The target is the putative antitoxin RelB4 from Methanocaldococcus jannaschii.

Target sequence: MILMVKAIVDITDENNRIINIVKAKYNLRDKSQAINKIIEEYAEFLLEDELKPEYIEKIRNIMKNEKPIYIGSIENLKKRYLGE

Starting minibinder: SRVLVVYIRTRYRGRRLLIELGVDDEGTLYISVAVIEGDRERELRLTSRQAERLVAEILRRVPAEDFDVYVAGEASPEAIRALLRFIESLLNR

Here is the predicted structure of the unmutated complex.
């Protein structure tokens, strides 16, 4: 069950335009649904566990400095590592 | 800790894409999607869940023979199995 809270907010003209775009894009009934949609999608960014910078740097270094091995297909990927 | 990265190159909706899937020895997964534009790659600003949904869509809609798969780096066998299970989960969505 989802509890609803009513609020009155001041929204810039530019942000109101964005709300209307979201409403139309997702064929939503009203601006409340659009605002909730925006919050739900942005909450994914806010609540996303961030990867350690060291891990991301290792990935970037591999991309720059190591020669990739061509495997061909996802099926061949499975054969390569499950047979080893 | 070692890191292994799987790269998948494909075309989807008129764009050349690079899908990157990584794992380290601790089992930490990485997923991203970039658009290939000439010599450059532009990473899409996606959360992990958004990237998973996009990659699952691509894997479902693009024929298997249209993927070019590459690998770089190394990780433990257990980490690699975790990555392969993750890829399989994306295929089955």
């Amino acid at each position: 069950m989802i509890l609803m809270v009513k609020a009155i907010v001041d929204i810039t003209d530019e942000n109101n335009r964005i709300i209307n775009i979201v409403k139309a894009k997702y064929n939503l009934r009203d601006k409340s649904q659009a605002i909730n949609k925006i919050i739900e999608e942005y909450a994914e960014f806010l609540l996303e566990d961030e990867l350690k910078p060291e891990y991301i740097e290792k990935i970037r270094n591999i991309m720059k400095n190591e020669k990739p091995i061509y495997i061909g297909s996802i099926e061949n990927l499975k054969k390569r590592y499950l047979g080893e | 800790s070692r890191v292994l990265v799987v790269y998948i190159r494909t075309r989807y909706r008129g764009r050349r894409l690079l899908i990157e899937l990584g794992v380290d020895d601790e089992g930490t997964l990485y997923i991203s999607v970039a658009v290939i534009e000439g010599d450059r790659e532009r990473e899409l600003r996606l959360t992990s869940r958004q990237a998973e949904r996009l990659v699952a869509e691509i894997l479902r809609r693009v024929p298997a023979e249209d993927f070019d798969v590459y690998v770089a780096g190394e990780a433990s066998p257990e980490a690699i199995r975790a990555l392969l299970r993750f890829i399989e989960s994306l295929l089955n969505r």

All structures and binding effects here are computed rather than measured, so they are plausible estimates at best.

## Variant 1

We mutate binder tyrosine 70 to isoleucine and valine 71 to arginine, both in strand 5. The tyrosine lies against target Pro68, Ile69 and Tyr70. The valine pairs backbones with target Ile69 and touches Ile71 and Tyr81.

The short version: likely far worse binding. The complex can no longer be modelled reliably. Burying a charge while removing an aromatic ring may disrupt the strand pairing. The starting design remains the parent.

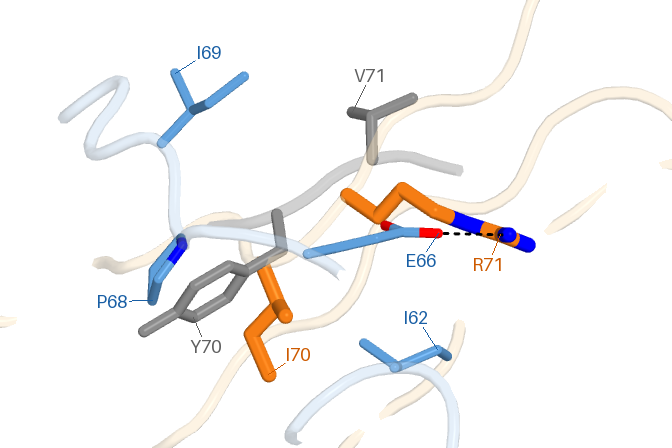
Tyrosine 70 to isoleucine and valine 71 to arginine, with the old binder overlaid on the new pose: old side chains gray, new ones orange, and target Ile62, Glu66, Pro68 and Ile69 blue. Dashes in these pictures mark polar contacts in a single prediction; the text follows the consensus of the predictions, so the two can differ.

## Variant 2

The binder mutations are aspartate 24 to asparagine, in strand 2 against target Tyr55, and threonine 47 to serine, in a loop against target Glu44 and Phe45.

Predicted binding with this pair improves, making it the parent. Both positions keep their contacts, and binder Ser47 and Gln50 gain hydrogen bonds to target Glu44 and Glu41, respectively. Removing a charge beside an aromatic ring may help, though neither mutation is tested alone.

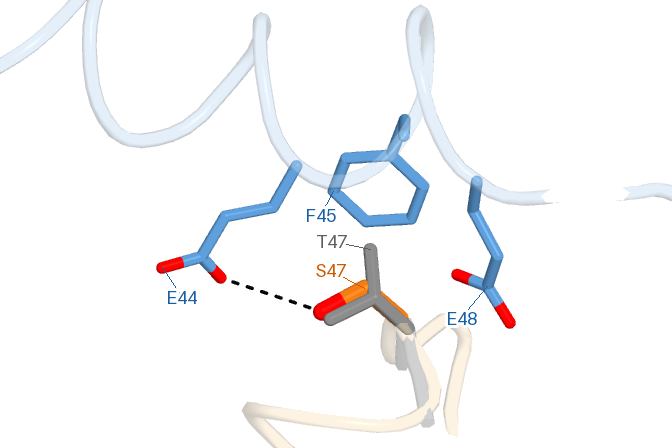
Threonine 47 to serine, beside target Glu44, Phe45 and Glu48.

## Variant 3

In binder strand 3, we change threonine 28 to glutamate and tyrosine 30 to alanine. Both touch target Tyr55, and the tyrosine also meets Leu51 and Ile59.

Predicted affinity goes down. Binder Glu28 keeps the threonine's contacts, but Ala30 hardly reaches its neighbors. Lost cover over that hydrophobic patch is the likelier cause.

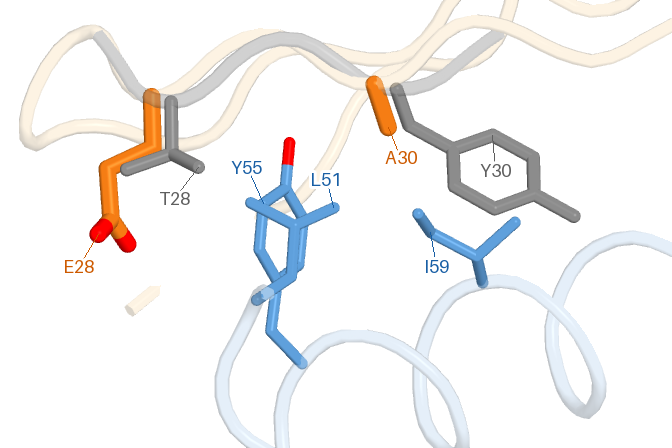
Tyrosine 30 to alanine and threonine 28 to glutamate, with target Leu51, Tyr55 and Ile59.

## Variant 4

Here we mutate valine 6 to isoleucine in strand 1, arginine 45 to valine in a loop, and glutamate 88 to tyrosine in helix 2. The originals respectively touch target Leu77, graze Phe45 and form a salt bridge with Lys78.

With these on the binder, modelled binding is flat against the parent. Binder Ile6 keeps its contact, Val45 settles onto target Phe45, and the new tyrosine meets target Ile74 and Lys78. Added packing may offset the lost salt bridge. The parent stays.

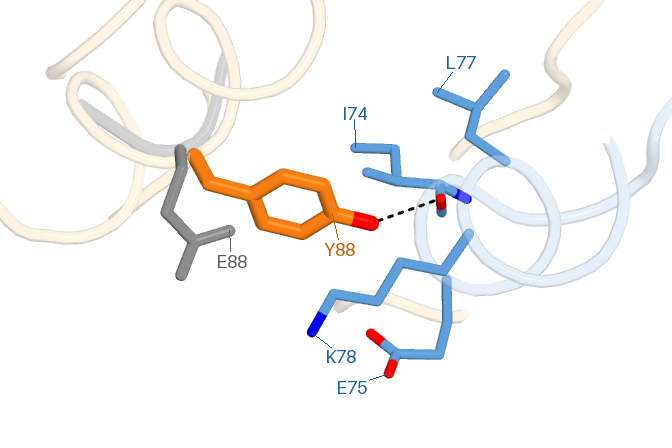
Glutamate 88 to tyrosine, near target Ile74, Glu75, Leu77 and Lys78.

## Variant 5

The binder takes leucine 4 to tyrosine in strand 1, valine 23 to methionine in strand 2, and arginine 49 to histidine in helix 1. The originals respectively touch target Tyr81, hydrogen-bond through the backbone to Tyr55, and brush Glu44.

The model estimates that binding does not change, and we keep the parent. The new tyrosine and histidine make little contact, suggesting that these positions contribute little. The methionine preserves the backbone bond.

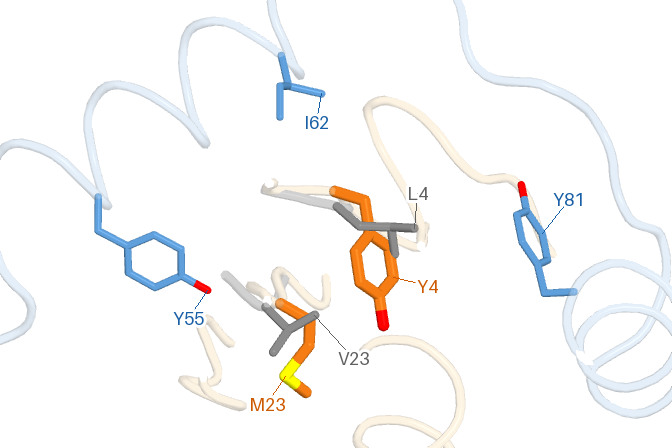
Valine 23 to methionine and leucine 4 to tyrosine, with target Tyr55, Ile62 and Tyr81.

## Variant 6

We change binder arginine 49 to lysine, at the fringe of target Glu44, and valine 69 to leucine in strand 5. The valine pairs backbones with target Ile71 and Gly72 and touches Ser73 and Ile74.

Against this target, the variant is predicted to be as good a binder as the parent, which stays. The lysine leans on target Glu44, and the leucine keeps the pairing while reaching target Leu77. Binder Asp68 releases target Tyr70, perhaps cancelling those gains.

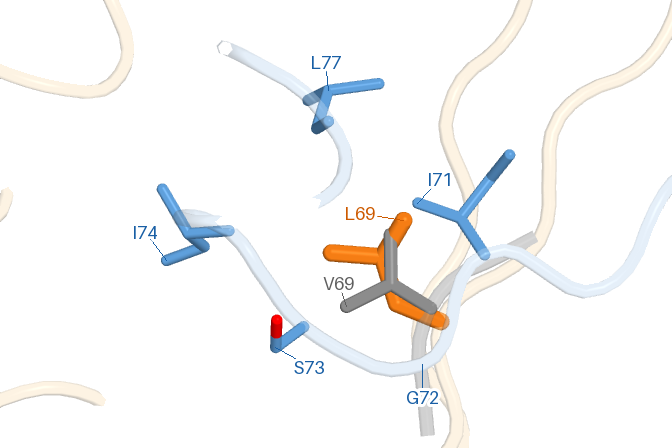
Valine 69 to leucine, along target Ile71, Gly72, Ser73, Ile74 and Leu77.

## Variant 7

This binder combines leucine 4 to phenylalanine, tyrosine 30 to alanine and, in a loop, phenylalanine 67 to leucine. On the target, the old leucine touches Tyr81, the tyrosine covers Leu51, Tyr55 and Ile59, and the old phenylalanine skims Gly72 and Ile74.

In short, binding is likely worse. Positions 4 and 67 behave much as before, while binder Ala30 loses target Ile59. Suspicion again falls on the missing tyrosine ring.

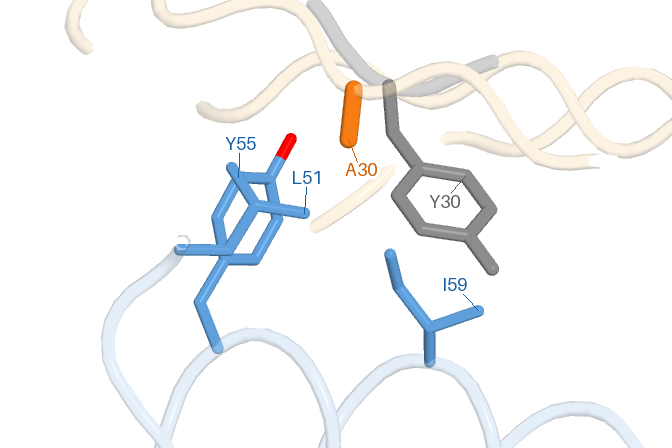
Tyrosine 30 to alanine, facing target Leu51, Tyr55 and Ile59.

## Variant 8

We mutate binder alanine 72 to isoleucine in strand 5 and isoleucine 87 to tyrosine in helix 2. The first position only grazes target Ile62, Glu66 and Pro68, the second target Ile74 and Leu77.

Computed binding with this pair worsens slightly. The new isoleucine fits against target Ile62, Met63, Glu66 and Pro68, and the tyrosine against Ile74. Binder Gln50 and Asp68 lose hydrogen bonds, but variant 6 tolerates the same losses, so the contacts do not explain the dip.

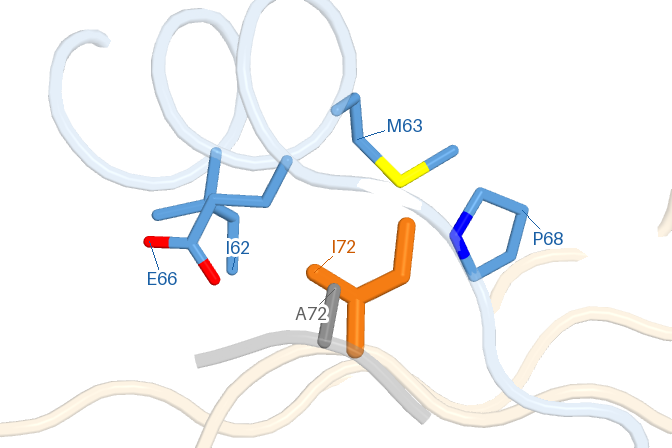
Alanine 72 to isoleucine, among target Ile62, Met63, Glu66 and Pro68.

## Variant 9

The binder mutations are glutamate 20 to arginine in strand 2, threonine 28 to glutamate in strand 3, and leucine 84 to valine in helix 2. On the target, the first position touches Met63, the second Tyr55, and the third Leu77 and Leu82.

Predicted affinity goes up slightly, and this becomes the parent. All three keep their contacts, and binder Val84 adds target Lys78 and Tyr81. The smaller residue may seat the helix better, outweighing any repulsion between binder Arg20 and nearby target Arg60, but its effect is not isolated.

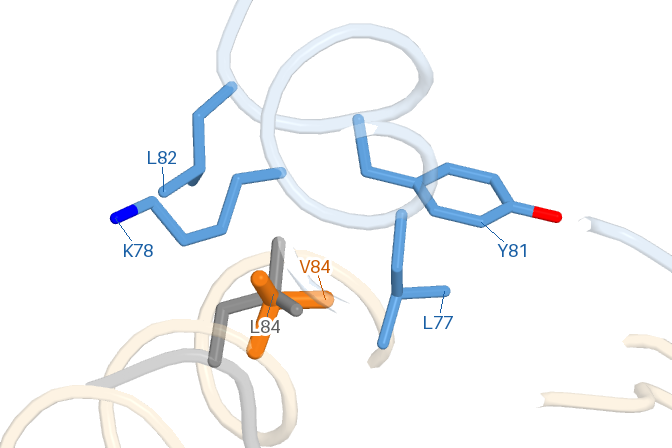
Leucine 84 to valine, with target Leu77, Lys78, Tyr81 and Leu82.

## Variant 10

We change binder valine 23 to tyrosine and glutamate 88 to phenylalanine. The valine's backbone bonds to target Tyr55, and the glutamate pairs with target Lys78.

The model estimates essentially unchanged binding, so the parent stays. The backbone bond survives, and the phenylalanine lies across target Ile74, Glu75 and Lys78. Aromatic packing again seems to substitute for the salt bridge.

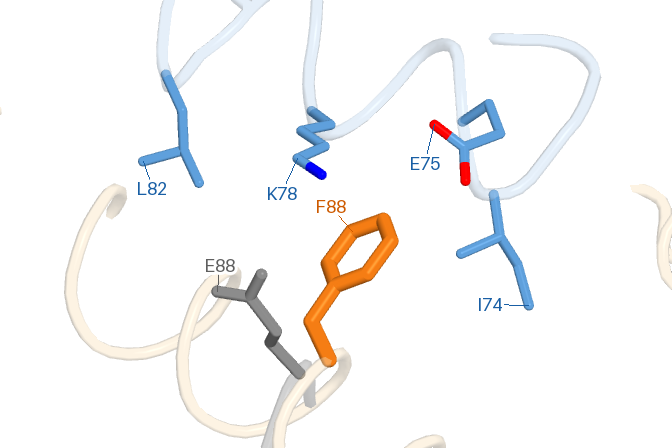
Glutamate 88 to phenylalanine, near target Ile74, Glu75, Lys78 and Leu82.

## Variant 11

Two binder loops change, with serine 47 to threonine and phenylalanine 67 to isoleucine. In this parent, the serine touches target Glu44 and Phe45, and the phenylalanine target Ile74.

With these on the binder, predicted binding is slightly up, and both carry forward. The threonine adds target Glu48, while the isoleucine keeps target Ile74, now joined by binder Leu91. Either branched side chain might give a snugger fit. Since threonine returns here, Asn24 looks the likelier contributor in variant 2.

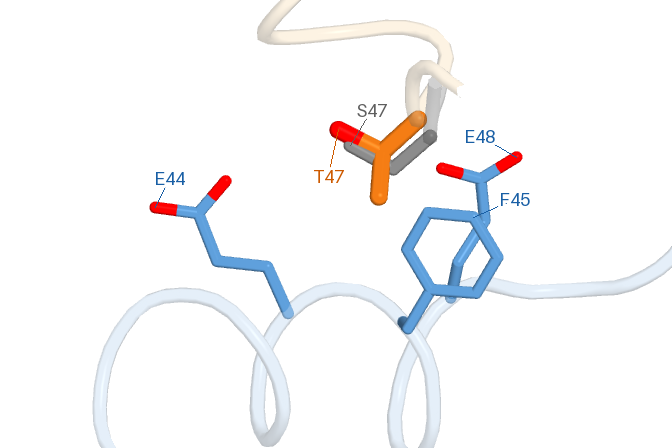
Serine 47 to threonine, beside target Glu44, Phe45 and Glu48.

## Variant 12

We mutate binder valine 23 to leucine, isoleucine 67 to threonine and tyrosine 70 to glycine. On the target, the valine's backbone bonds to Tyr55, the isoleucine touches Ile74, and the tyrosine spans Pro68, Ile69 and Tyr70.

For this target, the variant is an expected worse binder than the parent. The leucine keeps the bond, but the threonine leaves target Ile74 and the glycine makes scant contact. Binder Val69 also loses packing, suggesting that the strand 5 edge loosens.

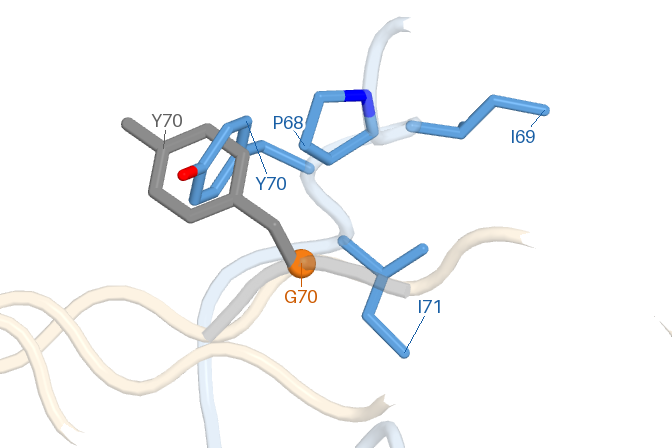
Tyrosine 70 to glycine, opposite target Pro68, Ile69, Tyr70 and Ile71.

## Variant 13

The binder takes tyrosine 30 to alanine and, in helix 1, serine 48 to arginine. The tyrosine now covers target Leu51, Ile56 and Ile59. The serine hydrogen-bonds to target Glu48 through both backbone and side chain.

The short version: likely worse binding. The arginine keeps only the backbone bond, and the alanine largely vacates the hydrophobic patch. Three variants with binder Ala30 have now fallen behind with different partner mutations, which points to that position.

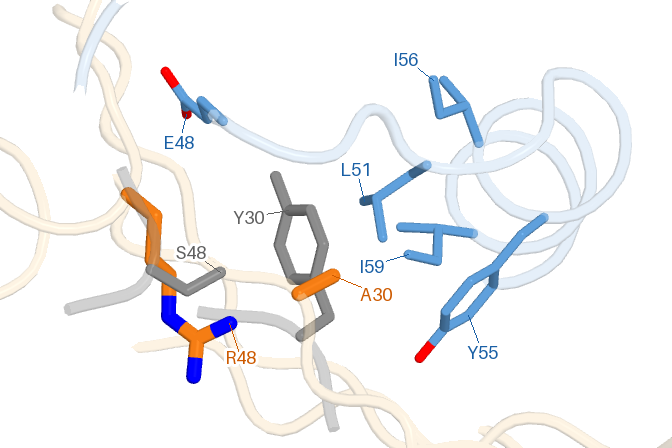
Tyrosine 30 to alanine and serine 48 to arginine, with target Glu48, Leu51, Tyr55, Ile56 and Ile59.

## Variant 14

We change binder arginine 45 to glutamate and serine 48 to tyrosine. The arginine just brushes target Phe45, while the serine bonds to target Glu48.

Predicted binding with this pair holds, and the parent stays. The glutamate finds no lasting partner. The tyrosine retains the backbone bond and rests on target Glu48, perhaps compensating for the lost side-chain bond.

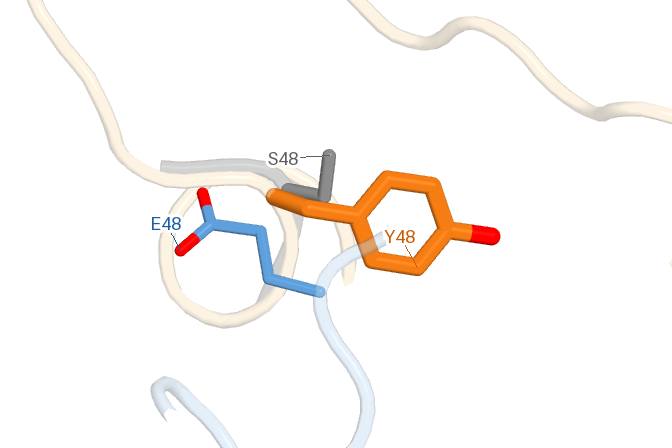
Serine 48 to tyrosine beside target Glu48, with the old binder overlaid on the new pose.

## Variant 15

Around the start of binder helix 1, we mutate threonine 47 to tyrosine, arginine 49 to histidine and glutamine 50 to tryptophan. The threonine sits against target Glu44, Phe45 and Glu48, while the other two only skim that region.

Predicted affinity goes down. On the target, the tyrosine shifts to Leu51 and Ile56, the histidine bonds to Glu44, and the tryptophan meets Glu41, Tyr42 and Phe45. Binder Ser48 loses its backbone bond to target Glu48, so the added bulk probably displaces this segment.

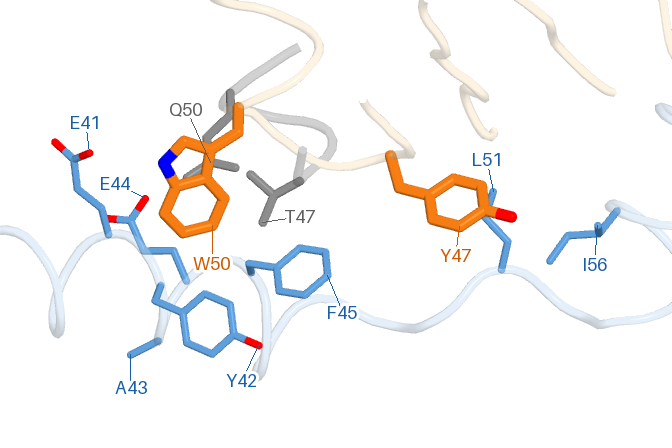
Glutamine 50 to tryptophan and threonine 47 to tyrosine, with target Glu41 through Phe45, Leu51 and Ile56.

## Variant 16

The binder mutations are asparagine 24 to aspartate, threonine 47 to serine and, in helix 2, leucine 91 to lysine. On the target, the asparagine touches Tyr55, the threonine Glu44, Phe45 and Glu48, and the leucine Ile74.

With these on the binder, modelled binding is down against the parent. The lysine trades target Ile74 for a salt bridge with Glu75, and the serine holds only target Glu44. The aspartate stays against target Tyr55, but binder Val23 loses its bond there. Both thinner packing and the restored negative charge may contribute.

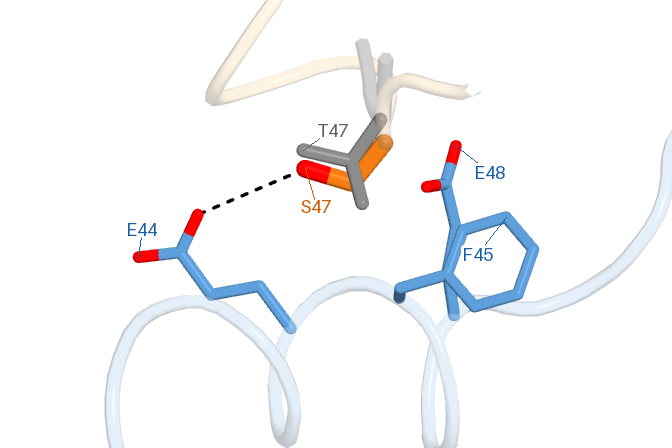
Threonine 47 to serine, with target Glu44, Phe45 and Glu48.

## What the predictions favor

The best design is variant 11, predicted to bind far better than the start. It carries binder Arg20, Asn24, Glu28, Ile67 and Val84, with position 47 back at threonine.

Final sequence: SRVLVVYIRTRYRGRRLLIRLGVNDEGELYISVAVIEGDRERELRLTSRQAERLVAEILRRVPAEDIDVYVAGEASPEAIRALVRFIESLLNR

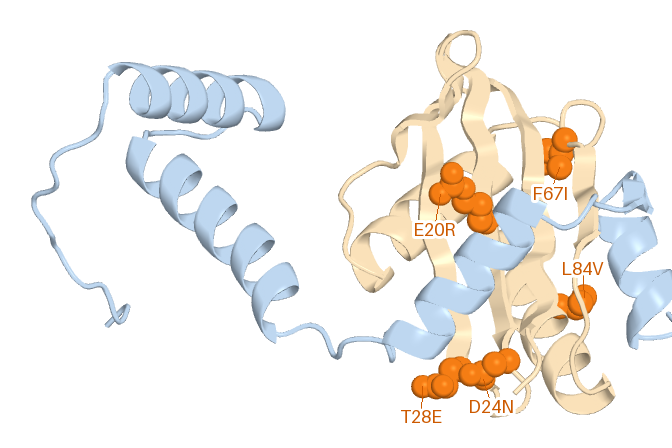
The final complex, with the target pale blue, the binder pale orange and side chains that differ from the start as orange spheres.

The predictions favor backbone pairing between binder strand 5 and target Ile69 through Gly72, with aliphatic residues at binder positions 69 and 71 and tyrosine at 70. They also favor a large side chain, here tyrosine, at binder position 30 over target Leu51, Ile56 and Ile59. Binder Ile67, Val84 and Leu91 suit the hydrophobic surface from target Ile74 to Leu82, and neutral Asn24 on the binder seems preferable to aspartate beside target Tyr55. These are inferences, since every variant combines mutations.

Binder position 47 appears best kept small. Position 48 accepts serine or tyrosine, 88 accepts glutamate or an aromatic ring, and 23 tolerates larger side chains, probably because it contacts the target through its backbone. The predictions argue against stripping the rings from binder Tyr30 or Tyr70, putting charge at 71 or possibly 91, and crowding the start of helix 1 with aromatic residues.